Side-chain replacements in a minibinder against a TIR domain-containing protein

The target was a TIR domain-containing protein from unclassified Methanosarcinales.

Target sequence: MNKNLDAKVFAEKLKKLTSKNEVERRFKVFISHNSKDDAIACQLRNLLVVIPEMDVILDVCSFEVGEPLPERIVGDIKGCDCFVVFLTKNAEKSGWVNQEIGVAINADIKIIPIVEEGVCLALLEGRKYISLECGEAILDAFRTICDYHTKYENEW

Starting minibinder sequence: SERQRRMARIMARVRDYWRRAARVKDSDGALVARYARRIRRLVDRLTALAKDDDDWDEINRLLRSL

Co-folded model of the target and the binder:
Amino acid sequence: MNKNLDAKVFAEKLKKLTSKNEVERRFKVFISHNSKDDAIACQLRNLLVVIPEMDVILDVCSFEVGEPLPERIVGDIKGCDCFVVFLTKNAEKSGWVNQEIGVAINADIKIIPIVEEGVCLALLEGRKYISLECGEAILDAFRTICDYHTKYENEW
Amino acid sequence: SERQRRMARIMARVRDYWRRAARVKDSDGALVARYARRIRRLVDRLTALAKDDDDWDEINRLLRSL
């Protein structure tokens, strides 16, 4: 701990701001996908968890059609630094995917869509995305996330 | 200097994230936590860049002003 930093003042202000004794430092990635797309979502997660500075939340979003998002899921999205969504034909029919996207947009969170051909972008219309049909879609997604993490680390 | 200009930019971002966090409603604890995580990282970067007493005085002045 650096003796020149007024760490006690900073710790007290952070505690008052967050109501917590500790503030986590790891970069958080939230991955949203339909249960039928589990295998490809897990491939991306498995690449990311090799990076010790990253904390990855993998969310399966198709189980309760018509129900509102649980508060836990809303909190996880709001608390992440990067929101990754697999927009497949499986996911397109899920109200949860669109609700999760809405949460991420409202919280101004970085969104990285991975999109299957022919899927309606809805709330993400006009945004850049990664084509799922690209032979290296998972590697492109991994690279995009790492590039954003690098910008986050450099505080530009 | 280049170092001092970088520290000034980081300090401005700390103030900005702090202002955003202070405006968050009590029910959005996860959003506050995200802003606090970024503030913590930015302060860590400031301490890594600091070299002399003037640098530390500036950082501590920032922290007291939050």

All structures and binding changes described here were predicted by computation, not measured.

The first variant changed Leu63 to Ile in the binder's third helix, and predicted affinity increased. Leucine had rested against target Leu5 and Phe10, whereas isoleucine met Val9 and Phe10. Both are hydrophobic and similar in size, so isoleucine's branching nearer the backbone probably suited this nonpolar patch better. The variant became the parent, the design on which further replacements were made.

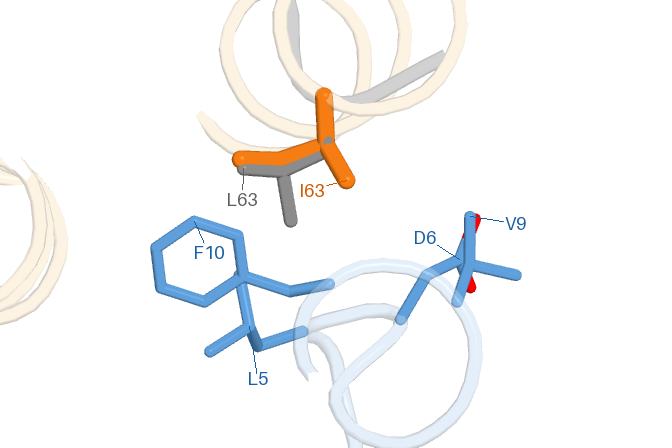
Leu63 to Ile, with the old side chain in gray, the new one in orange, and target Leu5, Asp6, Val9 and Phe10 in blue. Only one of the repeated predictions is pictured each time, with dashes for its possible hydrogen bonds; a bond that most other predictions lack is treated as absent in the text.

Changing Arg40 to Gln in the second helix left predicted binding about the same. Arginine had touched target Val23 and Arg25, bringing positive charges together. Neutral glutamine stayed against Arg25 but lost Val23, so relief from repulsion may have been offset by reduced packing. The parent was kept.

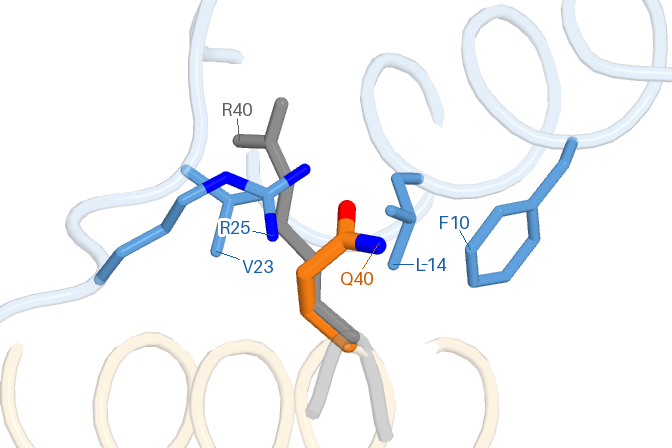
Arg40 to Gln beside target Phe10, Leu14, Val23 and Arg25.

Ala22 to Glu in the first helix, with Arg37 to His and Arg38 to His in the second, was expected to reduce affinity greatly. Both arginines had formed salt bridges with target Asp81, and Arg37 had also hydrogen-bonded to the backbone of target Arg26 and Gly79. The shorter, mostly neutral histidines bonded instead to target Tyr152 and the Cys80 backbone, while binder Glu22 lay against target Leu17 and the binder shifted. Losing the charge pairs was a plausible cause, though no replacement was isolated. None was retained.

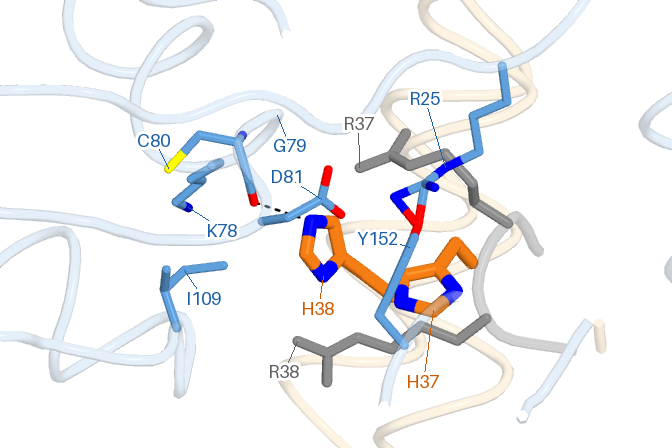
Arg37 to His and Arg38 to His among target Arg25, Lys78, Gly79, Cys80, Asp81, Ile109 and Tyr152.

A variant combining Trp18 to Tyr, Arg37 to Trp and Trp56 to Arg, one in each helix, was expected to be a far weaker binder and was dropped. It could not be placed reliably on the target, leaving its contacts unknown. In the parent, Trp18 had covered target Lys13, Leu14 and Leu17, and Trp56 had met target Asn4 and Leu5. Disturbing either patch, or removing the Arg37 salt bridge, could have been responsible.

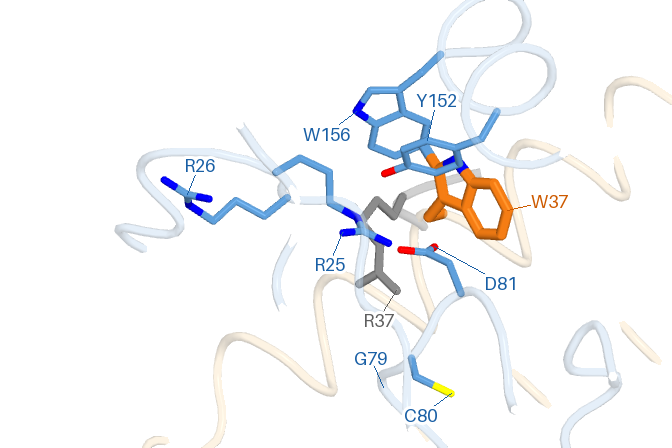
Arg37 to Trp with target Arg25, Arg26, Gly79, Cys80, Asp81, Tyr152 and Trp156.

With Arg13 to Lys and Trp18 to Phe in the first helix, plus Arg40 to His, predicted binding was much weaker, and the parent stood. Binder Arg13 had leaned on target Trp156, and Arg40 on target Val23 and Arg25. Phenylalanine may have covered the target's leucines less fully than tryptophan, but no dependable structure of the complex emerged to support that explanation.

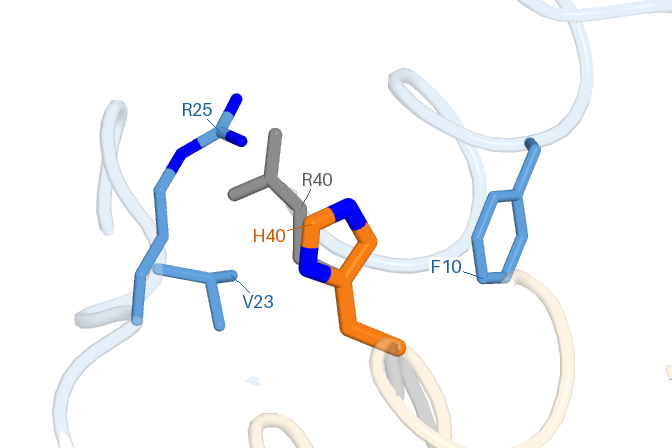
Arg40 to His, overlaid on the parent's pose, near target Phe10, Val23 and Arg25.

Ala33 to Tyr, in the second helix, was predicted to be harmful and was not kept. Alanine had made no consistent contact, while tyrosine reached target Thr18, Arg25 and Trp156 and hydrogen-bonded to the Thr18 backbone. The binder also moved, gaining a salt bridge from its Arg13 to target Asp108 but losing the bonds from its Asp28 and Arg34 to target Lys78. Accommodating the ring apparently cost more than the new contacts returned.

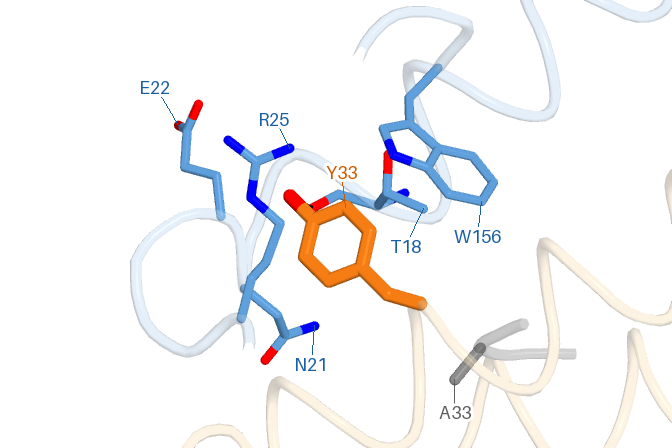
Ala33 to Tyr among target Thr18, Asn21, Glu22, Arg25 and Trp156.

Near the end of the third helix, Arg64 to Tyr was predicted to be harmless but no improvement. A salt bridge with target Asp6 gave way to a hydrogen bond and ring packing against Asp6 and Val9, while the backbone bond to target Lys13 persisted. The exchange seemed roughly even, and the parent remained.

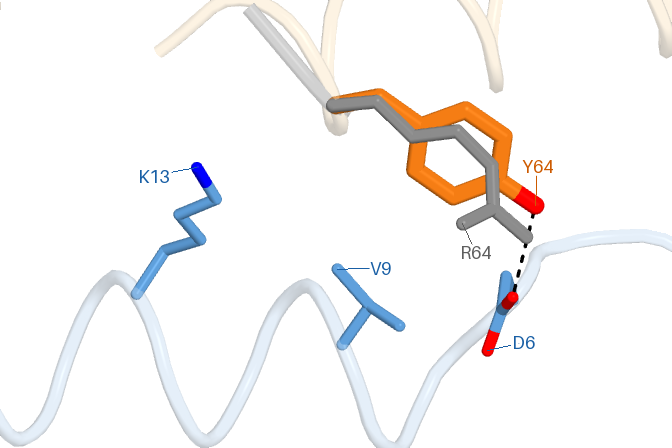
Arg64 to Tyr beside target Asp6, Val9 and Lys13.

When Arg13 to Asn, Arg41 to Met and Asn60 to Gln were made together, predicted affinity decreased. Asn13 only grazed target Trp156. In the second helix, Met41 still lay against target Tyr152 and Glu153 but could not reproduce arginine's salt bridge with Glu153. In the third, Asn60 had bonded to the backbone of target Asn4 and Asp6, whereas the longer glutamine bonded only to Asp6. Any of these losses might have contributed, and the variant was set aside.

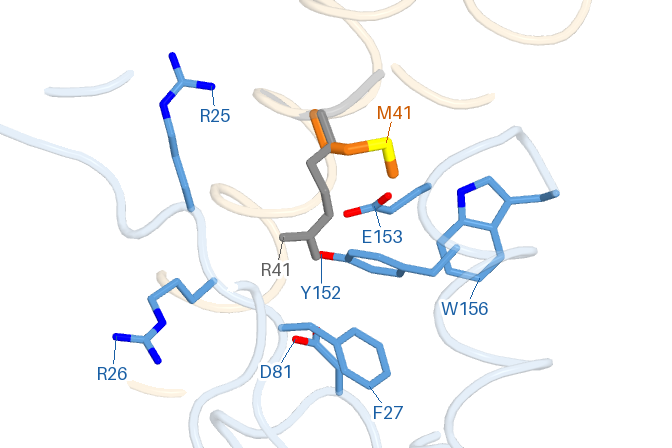
Arg41 to Met with target Arg25, Arg26, Phe27, Asp81, Tyr152, Glu153 and Trp156.

Ala30 to Ser and Arg45 to Glu in the second helix, together with Ile63 to Trp, were predicted to be very harmful and were discarded. No trustworthy placement was found, so only the parent offered clues. Its Ala30 sat against target Gly75 and Lys78, its Arg45 bonded to the backbone of target Glu153, and its Ile63 fitted against target Val9 and Phe10. An acid near Glu153 or a bulky ring in isoleucine's place could each have been disruptive.

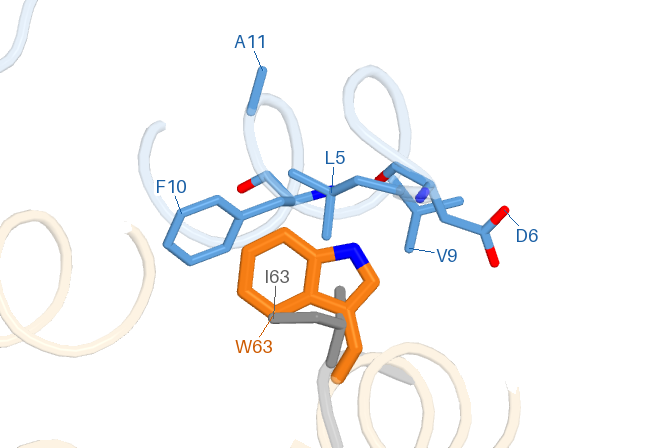
Ile63 to Trp, overlaid on the parent's pose, near target Leu5, Asp6, Val9, Phe10 and Ala11.

The next variant carried Ala22 to Gln, Arg40 to Gln and Ile59 to Leu, and was expected to be a stronger binder. In the third helix, Leu59 settled against target Leu5, which isoleucine had only brushed, and binder Ile63 now reached Leu5 too. Gln22 stayed at the fringe of target Leu17, and Gln40 removed a positive charge beside target Arg25. Since Arg40 to Gln alone had changed little, closer packing around Leu5 was a reasonable but unproven explanation. This variant became the parent.

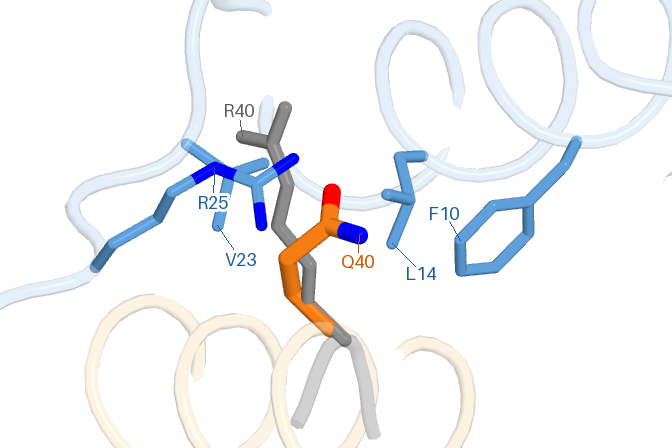
Arg40 to Gln with target Phe10, Leu14, Val23 and Arg25.

After Val32 to Ala, Ala33 to Tyr and Arg64 to Tyr, predicted affinity decreased sharply. Val32, in the second helix, had nestled against target Leu17 and Thr18, which alanine hardly reached. Tyr33 met target Thr18, Val23, Arg25 and Trp156, and Tyr64 repeated its earlier contacts. The binder shifted, its Asp28 and Ala30 losing hold of target Lys78. Trimming valine may have added to the cost of that move, and the parent was retained.

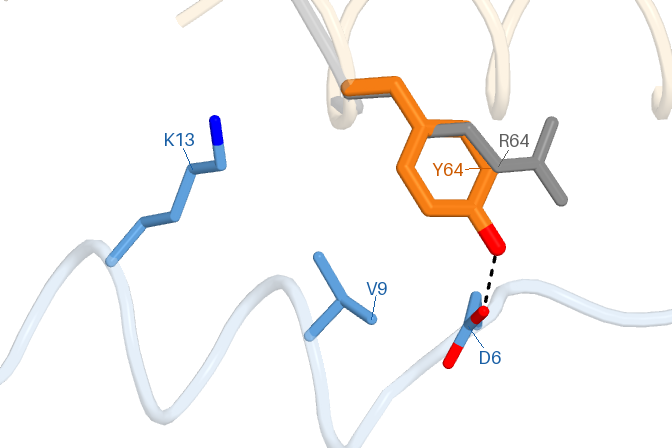
Arg64 to Tyr, with the parent overlaid on the new pose, beside target Asp6, Val9 and Lys13.

Arg41 to Gln, Asn60 to Met and Leu66 to Asn made predicted binding far weaker and were not adopted. The variant's position on the target was uncertain. In the parent, Arg41 paired with target Asp81 and Glu153, Asn60 bonded to the target backbone, and the terminal Leu66 bonded through its own backbone to target Lys13. Glutamine lacks arginine's charge and methionine lacks asparagine's amide, so lost polar interactions were a likely contributor.

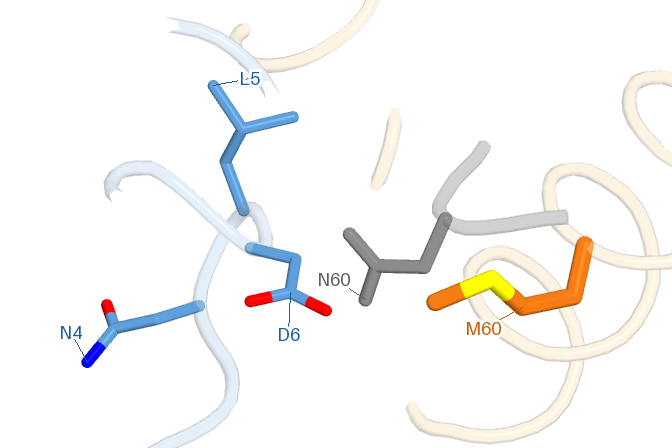
Asn60 to Met, overlaid on the parent's pose, near target Asn4, Leu5 and Asp6.

Ala30 to Asn was expected to reduce affinity severely, and the parent stayed unchanged. Alanine's methyl group had been tucked against target Gly75 and Lys78. A larger, polar side chain probably did not fit there in that pose, although the modelled complex was too uncertain to show this.

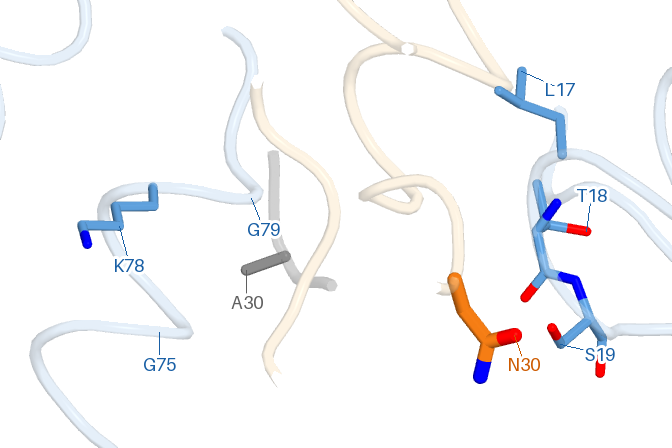
Ala30 to Asn, overlaid on the parent's pose, near target Leu17, Thr18, Ser19, Gly75, Lys78 and Gly79.

Arg37 to Ala, Gln40 to Asn and Asp44 to Gly, all in the second helix, were predicted to be highly harmful and were left behind. They removed the salt bridges from binder Arg37 to target Asp81 and from binder Asp44 to target Arg25, and shortened another side chain touching Arg25. Glycine also tends to destabilize helices. Without a credible bound arrangement, these remained only possible causes.

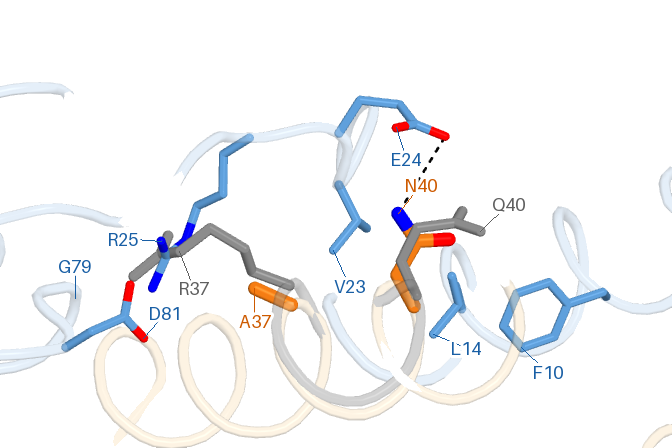
Arg37 to Ala and Gln40 to Asn among target Phe10, Leu14, Val23, Glu24, Arg25, Gly79 and Asp81.

Combining Ala30 to Asn, Ala33 to Tyr and Arg64 to Tyr was expected to enhance affinity, and this variant became the parent. The binder shifted, and Asn30 hydrogen-bonded to the backbone of target Glu24 and Arg26 in place of alanine's contacts with Gly75 and Lys78. Tyr33 lay against target Thr18, Asn21 and Arg25, and Tyr64 against target Asp6 and Val9. Binder Asp28 lost its salt bridge, but binder Arg13 and Tyr17 engaged target Asp108. None of these replacements had helped alone. Every variant with Tyr33 had shifted, suggesting that the ring favored a new pose in which Asn30 found partners that repaid the move.

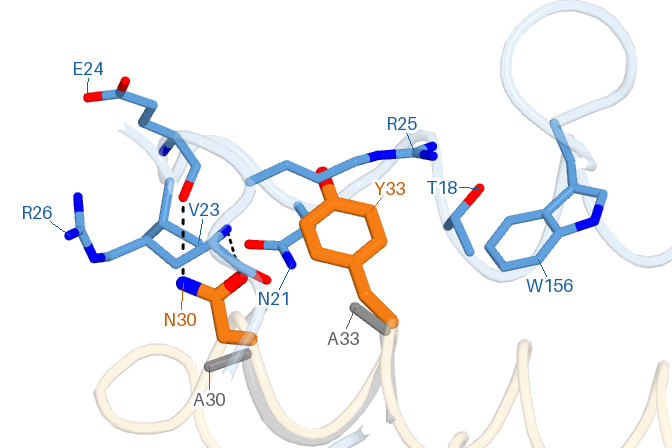
Ala30 to Asn and Ala33 to Tyr, with the parent overlaid on the new pose, among target Thr18, Asn21, Val23, Glu24, Arg25, Arg26 and Trp156.

With Arg34 to Glu in the second helix, predicted binding was much weaker. Arginine had formed a salt bridge with target Asp81 and bonded to the Gly79 backbone, despite lying near target Lys28. Glutamate merely touched Gly79, and binder Asn30 lost its bonds to the target backbone. Repulsion from Asp81 probably outweighed any benefit near Lys28, and the replacement was not kept.

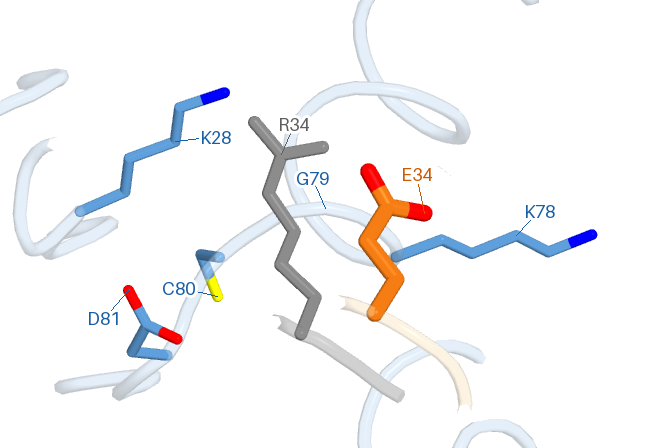
Arg34 to Glu beside target Lys28, Lys78, Gly79, Cys80 and Asp81.

The best design overall carried Ala22 to Gln, Ala30 to Asn, Ala33 to Tyr, Arg40 to Gln, Ile59 to Leu, Leu63 to Ile and Arg64 to Tyr. It was expected to be a far stronger binder than the starting design, and its interface was modelled with confidence.

Final sequence: SERQRRMARIMARVRDYWRRAQRVKDSDGNLVYRYARRIQRLVDRLTALAKDDDDWDELNRLIYSL

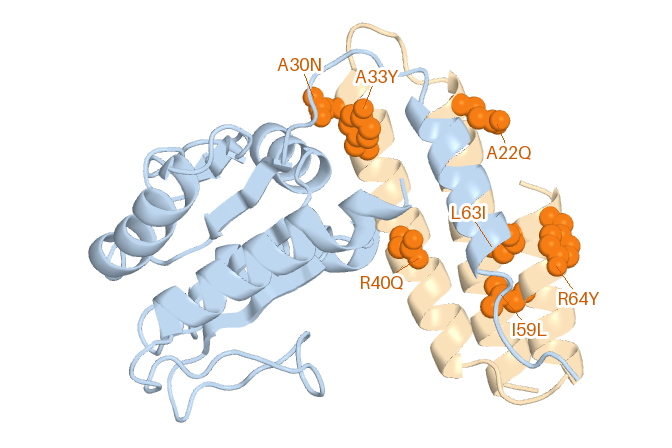
The final complex, with the target in pale blue, the binder in pale orange, and side chains that differ from the start as orange spheres.

The predictions favored close hydrophobic packing on the target's N-terminal region. Binder Trp18 and Val32 covered the area around target Leu17, while binder Ile39, Val43, Trp56, Leu59 and Ile63 covered the patch formed by target Leu5, Val9 and Phe10. They also favored arginines facing the target's acids, with binder positions 34 and 37 at Asp81 and positions 13 and 45 at Asp108. Short amides at binder positions 30 and 60 bonded to the target backbone, although Asn30 was favored only alongside Tyr33 and Tyr64. Position 40 accepted arginine or glutamine, and position 64 arginine or tyrosine.

The clearest things to avoid were an acid at binder position 34 and either Asn30 or Tyr33 without the other. Predicted affinity also fell whenever binder Trp18, Val32, Arg37, Arg41 or Asn60 was replaced, but always amid other changes, so the case for preserving each was less direct.